Mutating a minibinder against a bacterial BFN domain-containing protein

An isoleucine in a long loop of the target, a bacterial BFN domain-containing protein, gathered arginine, lysine and leucine side chains of a 79-residue minibinder around it. All structures and binding effects described here were computed rather than measured, and may be mistaken.

Target sequence: MNKVSLEIIGLTYSESSTGAYVLILGDKNSQRRLPIVIGSAEAESIAVGIEKHKNGRPHTHDLFLRFAKEFGVEISEVVINRFRDGVYYAMLVCKQGDDLTMIDARPSDAIAIAVRLGCEINAYESVMEEAGIIMDDIEKPRPEAQDDVIINKGNEDTSLDMLDIEALEDLLQEAIDNEDYQRAAQIRDEINGRV

Starting binder sequence: NEKEKEKKKRKKKVIKKIEKEIKKLKGDSDKRKKKLMKVMTEIIDKIFKIFPNGLFEDPEELEKYALDFALPVLNFLTQ

Predicted structure:
């Protein structure tokens, strides 16, 4: 299966929401983003793991990793492996000796584990194709980019599968007028796939 | 059908809410606000296409989920 390497782009919320946070994962090799709604407790665990904060009590994810280490279980990567009916699924790829095991996990838990370990975060290409979005970033990122969260990477692509044929034809002409032939090709391919 | 008409009505409400929030942004050019609006509309369209299967038969709950998704994403894009 084709895997896409991801990084944490950001973790955000709005005061207008009911406590929902959005974890934004980004494809390292493209402008595709995977935004995942998570709860505030899950967001806190991820934020603590990113910041390497030492002052709080251990989260469940810290205990989980200590348990895994004491029993000789290595977690080599986390994979966002499925998107169905609006729900993301993840798995922990675990090794104990020569045994390889994949443990189903919520994406929020998988990411909380990954940030603590520094292991790879991946998604199947099929997940990125179905649920991935292009986020335009109009503001320049801050110049202090580090090995932590990378901010302000967006894309200019349109979510083409959400538009009817008439709208797609308008966007095709606009893309041609702007000499954006990569976008024009994407729009044309979407039109042709709707025979 | 009545559910599909109600979903379209709710989607327009979410888009309008996002438009109002974008118009409140200070220091951003009209060009940037239009680009933000285009991106946010595409995200909202995708939510209403992808997420209704099974979990959000009530259009009001889908509207709430869409706002809980879109408002934090807008905040992220504008920081």
């Amino acid at each position: 299966m084709n895997k896409v390497s991801l990084e944490i782009i950001g973790l955000t919320y709005s005061e207008s929401s009911t406590g929902a946070y959005v974890l934004i994962l980004g494809d390292k090799n493209s402008q595709r983003r995977l935004p995942i709604v998570i709860g505030s407790a899950e967001a806190e665990s991820i934020a603590v793991g990113i910041e390497k904060h030492k002052n709080g009590r251990p989260h469940t994810h810290d205990l989980f990793l200590r348990f895994a280490k004491e029993f000789g279980v290595e977690i080599s990567e986390v994979v966002i492996n499925r998107f169905r009916d609006g729900v993301y699924y993840a798995m922990l790829v675990c090794k104990q000796g020569d045994d390889l095991t994949m443990i189903d996990a919520r994406p929020s838990d998988a990411i909380a584990i990954a940030v603590r370990l520094g292991c790879e975060i991946n998604a199947y290409e099929s997940v990125m194709e179905e649920a991935g979005i292009i986020m335009d970033d109009i503001e320049k990122p801050r110049p202090e980019a580090q090995d932590d969260v990378i901010i302000n990477k967006g894309n200019e692509d349109t979510s083409l599968d959400m538009l009817d044929i008439e709208a797609l034809e308008d966007l095709l002409q606009e893309a041609i007028d702007n000499e954006d032939y990569q976008r024009a090709a994407q729009i044309r391919d979407e039109i042709n796939g709707r025979v | 059908n009545e559910k599909e008409k109600e979903k379209k009505k709710r989607k327009k409400k979410v888009i309008k809410k996002i438009e109002k929030e974008i118009k409140k942004l200070k220091g951003d050019s009209d060009k940037r606000k239009k680009k933000l609006m285009k991106v946010m509309t595409e995200i909202i369209d995708k939510i209403f296409k992808i997420f209704p299967n099974g979990l959000f038969e009530d259009p009001e709950e889908l509207e709430k989920y869409a706002l809980d998704f879109a408002l934090p994403v807008l905040n992220f894009l504008t920081q």

That residue was Ile138. The binder's second helix lay against it and the target's Ile133, while the third helix crossed target strands bearing Thr12, Val22, Pro35 and Val37. Each mutant was made from, and compared with, the best design so far, called the incumbent.

When Ile43Phe was introduced into the starting design, predicted binding declined. Ile43, in the second helix, had rested against the target's Ile133, and the mutant could not be placed reliably. An aromatic ring may have been too bulky there.

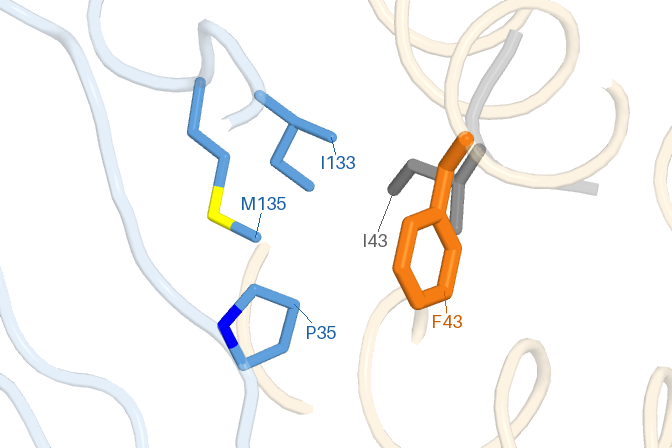
Ile43Phe, with the old side chain gray, the new one orange, and target residues Pro35, Ile133 and Met135 blue. Throughout, dashed lines are the polar contacts of just the one model drawn; only those that persist from model to model count as bonds in the text.

With Tyr65Glu, the computed affinity fell. Tyr65, in the third helix, had covered the target's Val37, whereas the mutant had no dependable binding position. A carboxylate was presumably a poor partner for that nonpolar side chain.

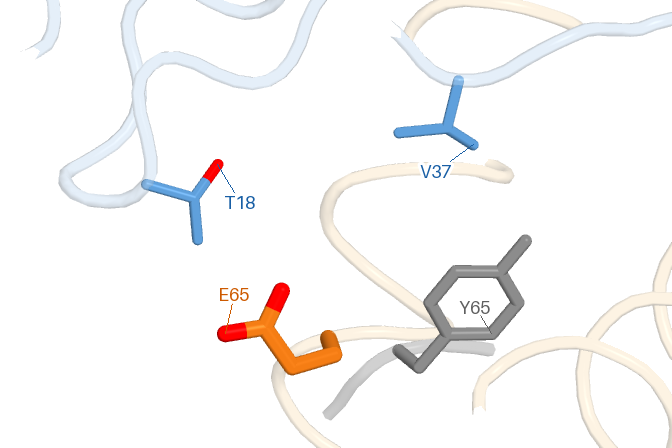
Tyr65Glu beside the target's Thr18 and Val37.

Following Pro72Gly, modelled binding was greatly enhanced, and this mutant became the incumbent. Pro72, in the third helix, had pressed against the target's Thr12, Tyr13, Ser14 and Val22. Glycine kept only the backbone hydrogen bond to Thr12, but the binder shifted, bringing its Leu55, Phe56 and Leu71 against the target's Val87, Gly86 and Ser14, respectively. Proline distorts helices, and removing its ring may have let this one settle more comfortably.

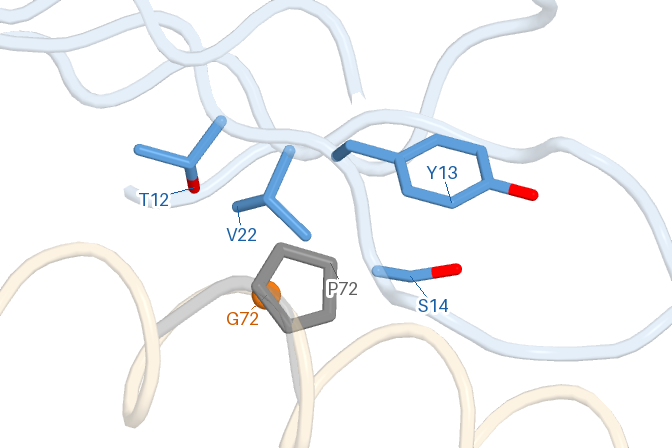
Pro72Gly near the target's Thr12, Tyr13, Ser14 and Val22, with the old binder superimposed on the new pose.

According to the prediction, the Asn53Glu mutant bound far worse than the incumbent. Asn53, in a binder loop, had only grazed the target's Asp85, yet the mutant yielded no trustworthy complex. Repulsion between carboxylates was possible, but so slight a contact hardly explained the loss.

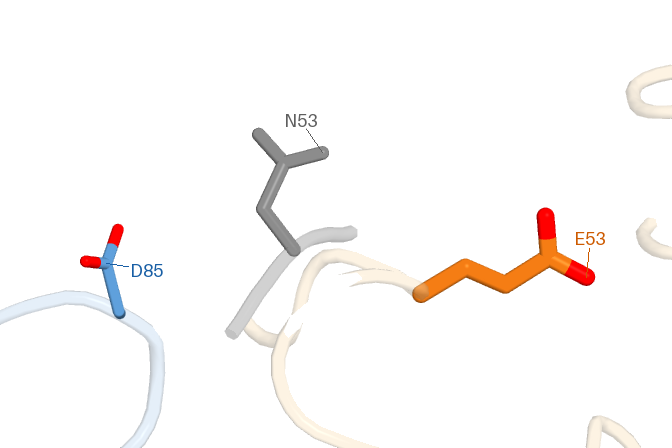
Asn53Glu superimposed on the earlier pose, near the target's Asp85.

The Leu77Ile mutant, built from the incumbent, was predicted to be much the weaker binder. Leu77, in the third helix, had nestled against the target's Met135, Ile138 and Glu139; with isoleucine, the binder's placement was uncertain. These side chains are isomers, so shape probably mattered: isoleucine branches nearer the backbone and suits helices less well.

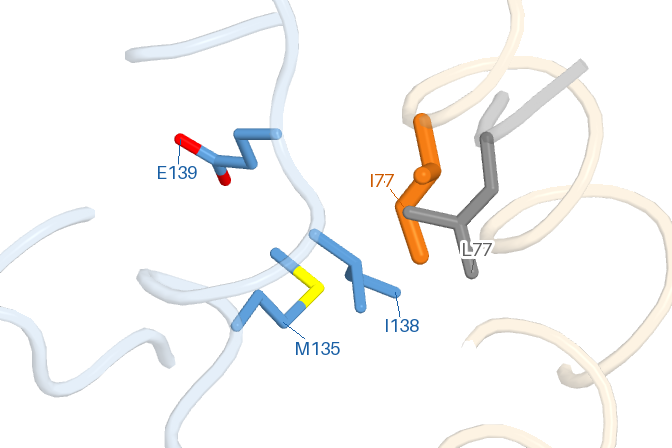
Leu77Ile beside the target's Met135, Ile138 and Glu139.

Once Lys35Pro was introduced, the design became a far weaker binder in the model. Lys35 had lain against the target's Ile138, and no convincing arrangement emerged for the mutant. Proline lacks both lysine's long reach and a backbone amide hydrogen, so it may have cost the contact and bent the second helix.

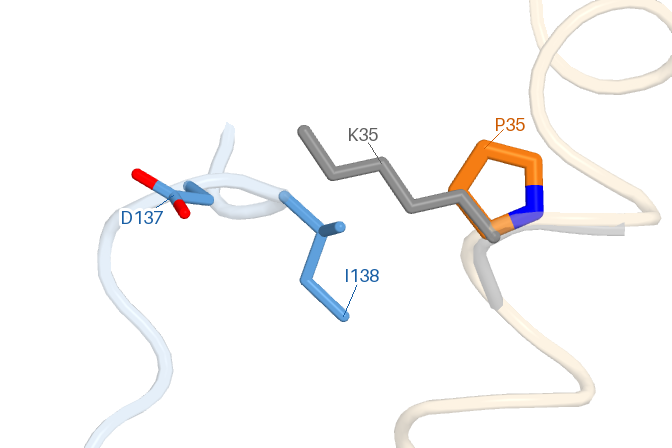
Lys35Pro superimposed on the earlier pose, near the target's Asp137 and Ile138.

When Asn75Arg was introduced into the incumbent, predicted binding declined sharply. Asn75, in the third helix, had touched the target's Thr12 and hydrogen-bonded to its Asn152 and the backbone of its Tyr13. The mutant's contacts could not be established, but arginine was probably too long to reproduce the short amide's geometry.

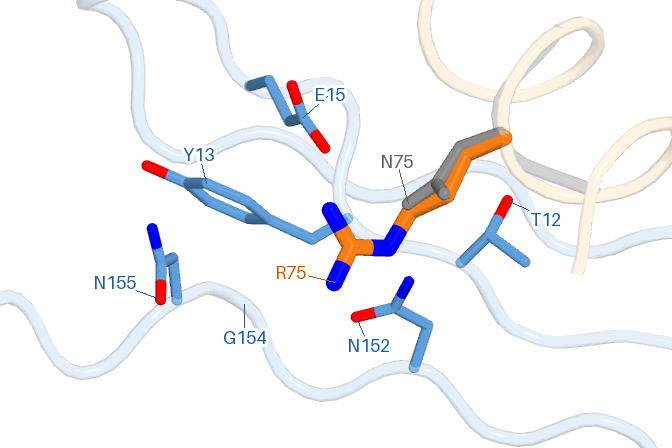
Asn75Arg superimposed on the earlier pose, near the target's Thr12, Tyr13 and Asn152.

With Val73Ala, the expected affinity fell steeply. Val73, in the third helix, had leaned on the target's Pro35, and the mutant's position was left in doubt. Alanine's lone methyl group may have left a gap in this nonpolar region.

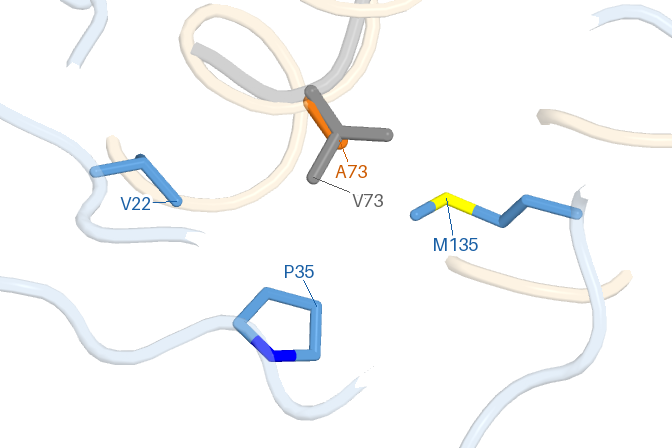
Val73Ala superimposed on the earlier pose, near the target's Val22, Pro35 and Met135.

Following Phe69Val, computed binding was greatly enhanced, and the mutation was carried forward with Pro72Gly. Phe69, in the third helix, had spanned the target's Pro35, Val37 and Ile133; valine reached only Pro35. The binder's Asp68 gained a backbone hydrogen bond to the target's Ser14, although binder residues Asp68, Leu71 and Val73 lost their packing against the target's Ala20, Ser14 and Pro35, respectively. The binder's Arg32 also approached the target's like-charged Lys140. Despite these apparent costs, the smaller side chain may have seated the helix better.

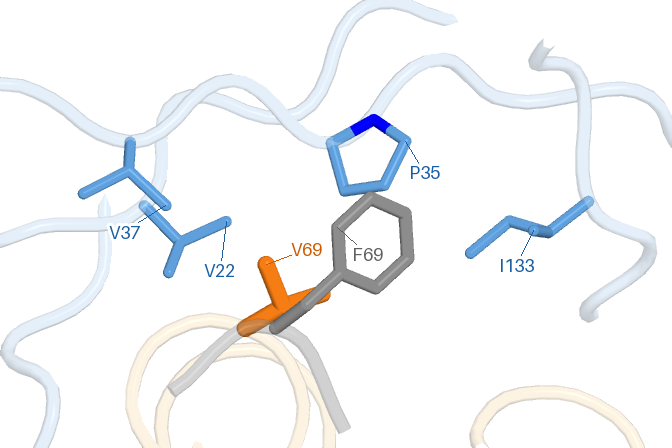
Phe69Val among the target's Val22, Pro35, Val37 and Ile133.

According to the prediction, the Asn53Asp mutant bound about as well as the incumbent, which was retained. Asparagine had brushed the target's Asp85, while aspartate found no lasting partner. Among other small changes, the binder's Phe51 met Asp85 and its Phe56 left the target's Gly86. Negative charge was thus tolerated here, suggesting that glutamate's length or the earlier background had mattered in Asn53Glu.

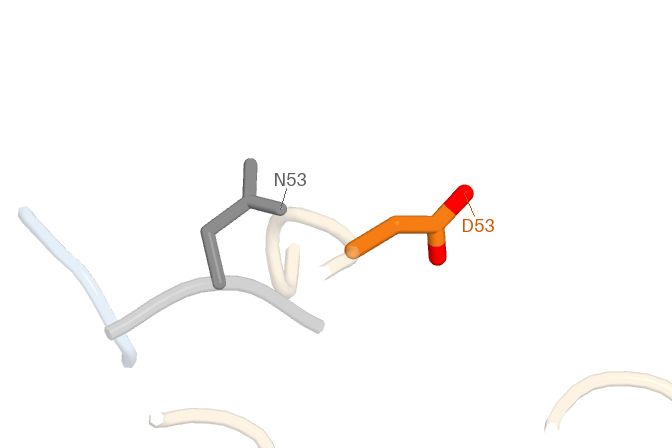
Asn53Asp, with the old binder superimposed on the new pose and no target residue near enough to draw.

The Gln79Met mutant was modelled as neither clearly stronger nor weaker, and was not kept. At the binder's C-terminus, both residues lay against the target's Ile150 and Asn152 and made a backbone hydrogen bond to its Lys140. The side-chain amide seemed dispensable.

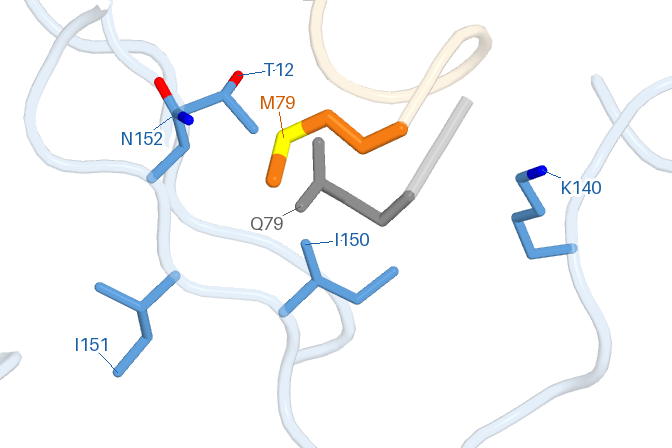
Gln79Met beside the target's Lys140, Ile150 and Asn152.

Once Leu55Gly was introduced, the design became a tighter predicted binder and the new incumbent. Leu55, in the binder's loop, had skimmed the target's Asp85 and Val87; glycine kept only the faint Asp85 contact. The binder's Phe51 settled against Asp85, and its Arg32 no longer crowded the target's Lys140. A more flexible loop may have helped, though both changes had also accompanied Asn53Asp without benefit.

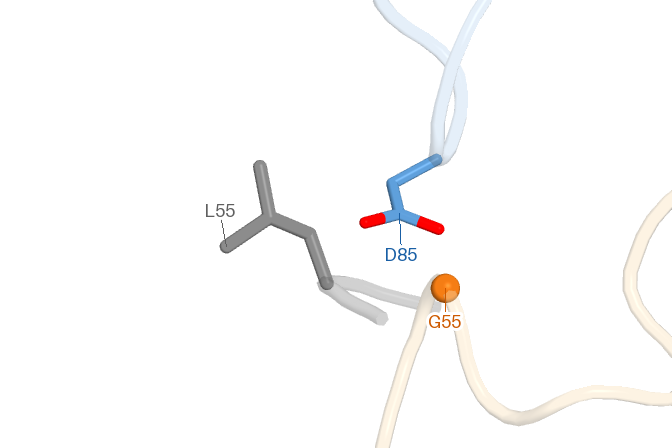
Leu55Gly near the target's Asp85, with the old binder superimposed on the new pose.

When Glu57Lys was introduced, computed binding held roughly steady, and the incumbent stood. Neither loop residue engaged the target consistently, which probably explained why reversing the charge mattered little. A new backbone hydrogen bond from the binder's Gly72 to the target's Ser14 brought no evident advantage.

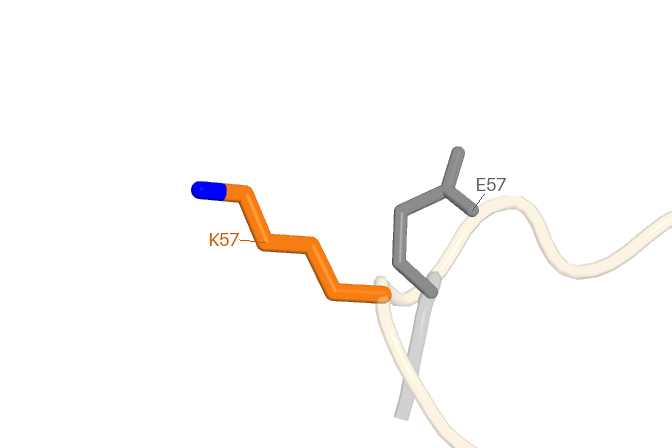
Glu57Lys, with the old binder superimposed on the new pose and no target residue near enough to draw.

With Ile43Phe, now made in the current incumbent, the predicted affinity fell again. The ring kept isoleucine's contact with the target's Ile133 and added its Pro35, while the binder's Asp68, Val69 and Val73 gained packing against the target's Ala20, Val37 and Pro35. These additions did not explain the loss; the extra bulk may have strained the fit.

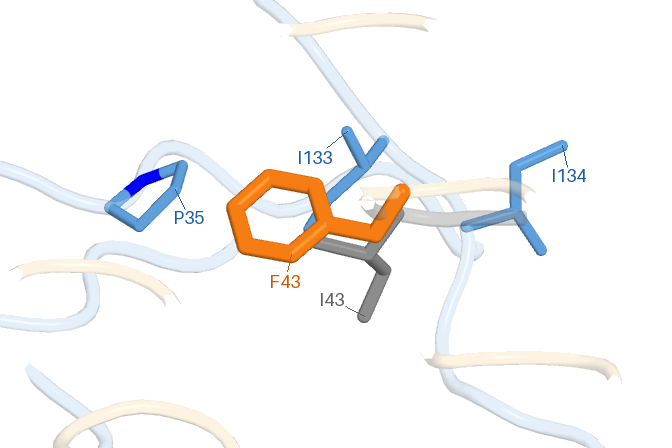
Ile43Phe beside the target's Pro35, Ile133 and Ile134.

Following Leu36Gln, modelled binding was reduced. Both side chains reached the target's Ile138 from the second helix. The likely difference was chemical, since an amide laid against isoleucine sheds water without receiving hydrogen bonds in return.

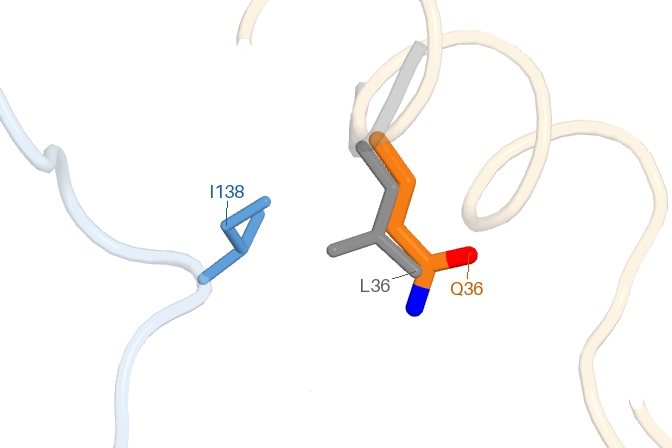
Leu36Gln beside the target's Ile138.

According to the prediction, the Tyr65Leu mutant bound worse than the incumbent. Leucine still met the target's Val37, and the binder's Lys35 and Phe56 gained contacts with the target's Asp137 and Asp85. Since glutamate had also lost ground here, tyrosine's broad ring or its hydroxyl probably offered something that neither replacement could.

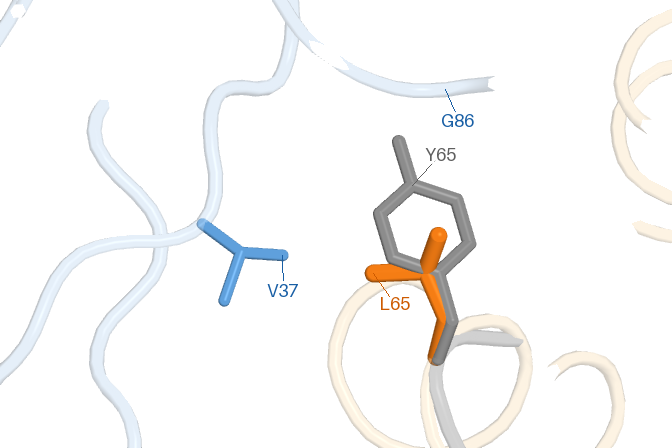
Tyr65Leu near the target's Val37 and Gly86, with the old binder superimposed on the new pose.

The Phe51Tyr mutant was about equal to the incumbent in predicted affinity and did not replace it. From the binder's loop, both rings touched the target's Phe83 and Gly86, although tyrosine lost the contact with its Asp85. The shared ring apparently did most of the work.

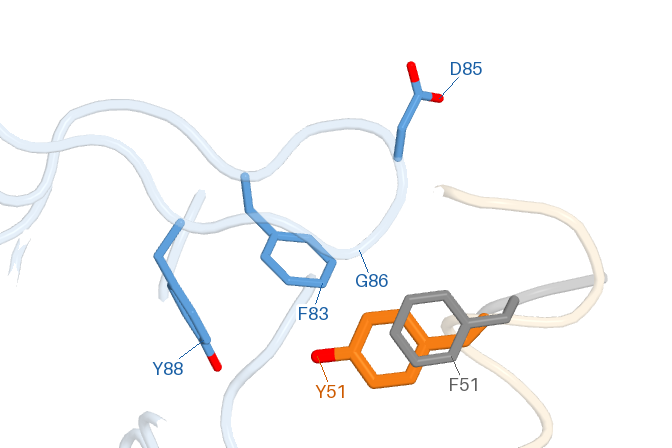
Phe51Tyr among the target's Phe83, Asp85, Gly86 and Tyr88.

Once Gln79Glu was introduced, the design was computed to bind neither appreciably more tightly nor more weakly, and the incumbent remained. Gln79 had by then only glanced off the target's Lys140 and Asn152. Glutamate hydrogen-bonded to Lys140 through its backbone, so the new charge apparently went unused.

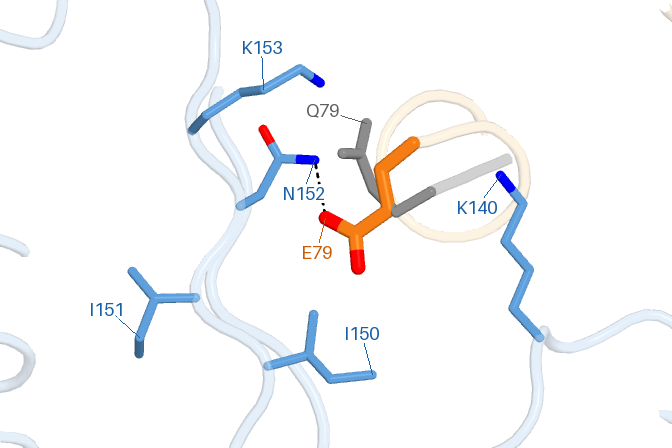
Gln79Glu beside the target's Lys140, Ile150 and Asn152.

The best design overall was Leu55Gly/Phe69Val/Pro72Gly, predicted to bind far better than the starting design through a confidently modelled interface.

Final binder sequence: NEKEKEKKKRKKKVIKKIEKEIKKLKGDSDKRKKKLMKVMTEIIDKIFKIFPNGGFEDPEELEKYALDVALGVLNFLTQ

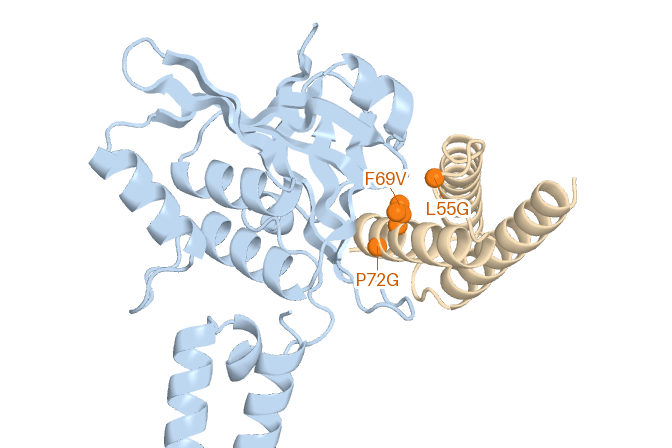
The final complex, with the target pale blue, the binder pale orange and the mutated side chains as orange spheres.

The predictions favored a third helix that met the target's strands with small residues, Val69 and Gly72, supported by aromatic Tyr65 against the target's Val37, nonpolar Val73 and Leu77, and the short amide of Asn75 bonded to the target's Tyr13 and Asn152. On the second helix they favored aliphatic Leu36 and Ile43 against the target's Ile138 and Ile133, and in the binder's loop, glycine at position 55 and an aromatic ring at 51 against the target's Phe83. The binder's Arg32, Lys46 and Asp68 supplied hydrogen bonds, and its Phe76 covered the target's Ile9, Ile24 and Met135, but these were never varied.

Binder positions 57 and 79 tolerated the changes tried. The predictions disfavored helical prolines at 35 and 72, phenylalanine at 43 and 69, polar replacements at 36 and 65, and long charged residues at 53 and 75. Even mild changes to leucine at 65, alanine at 73 and isoleucine at 77 lowered predicted binding, suggesting that this target rewarded a precise fit more than added contact.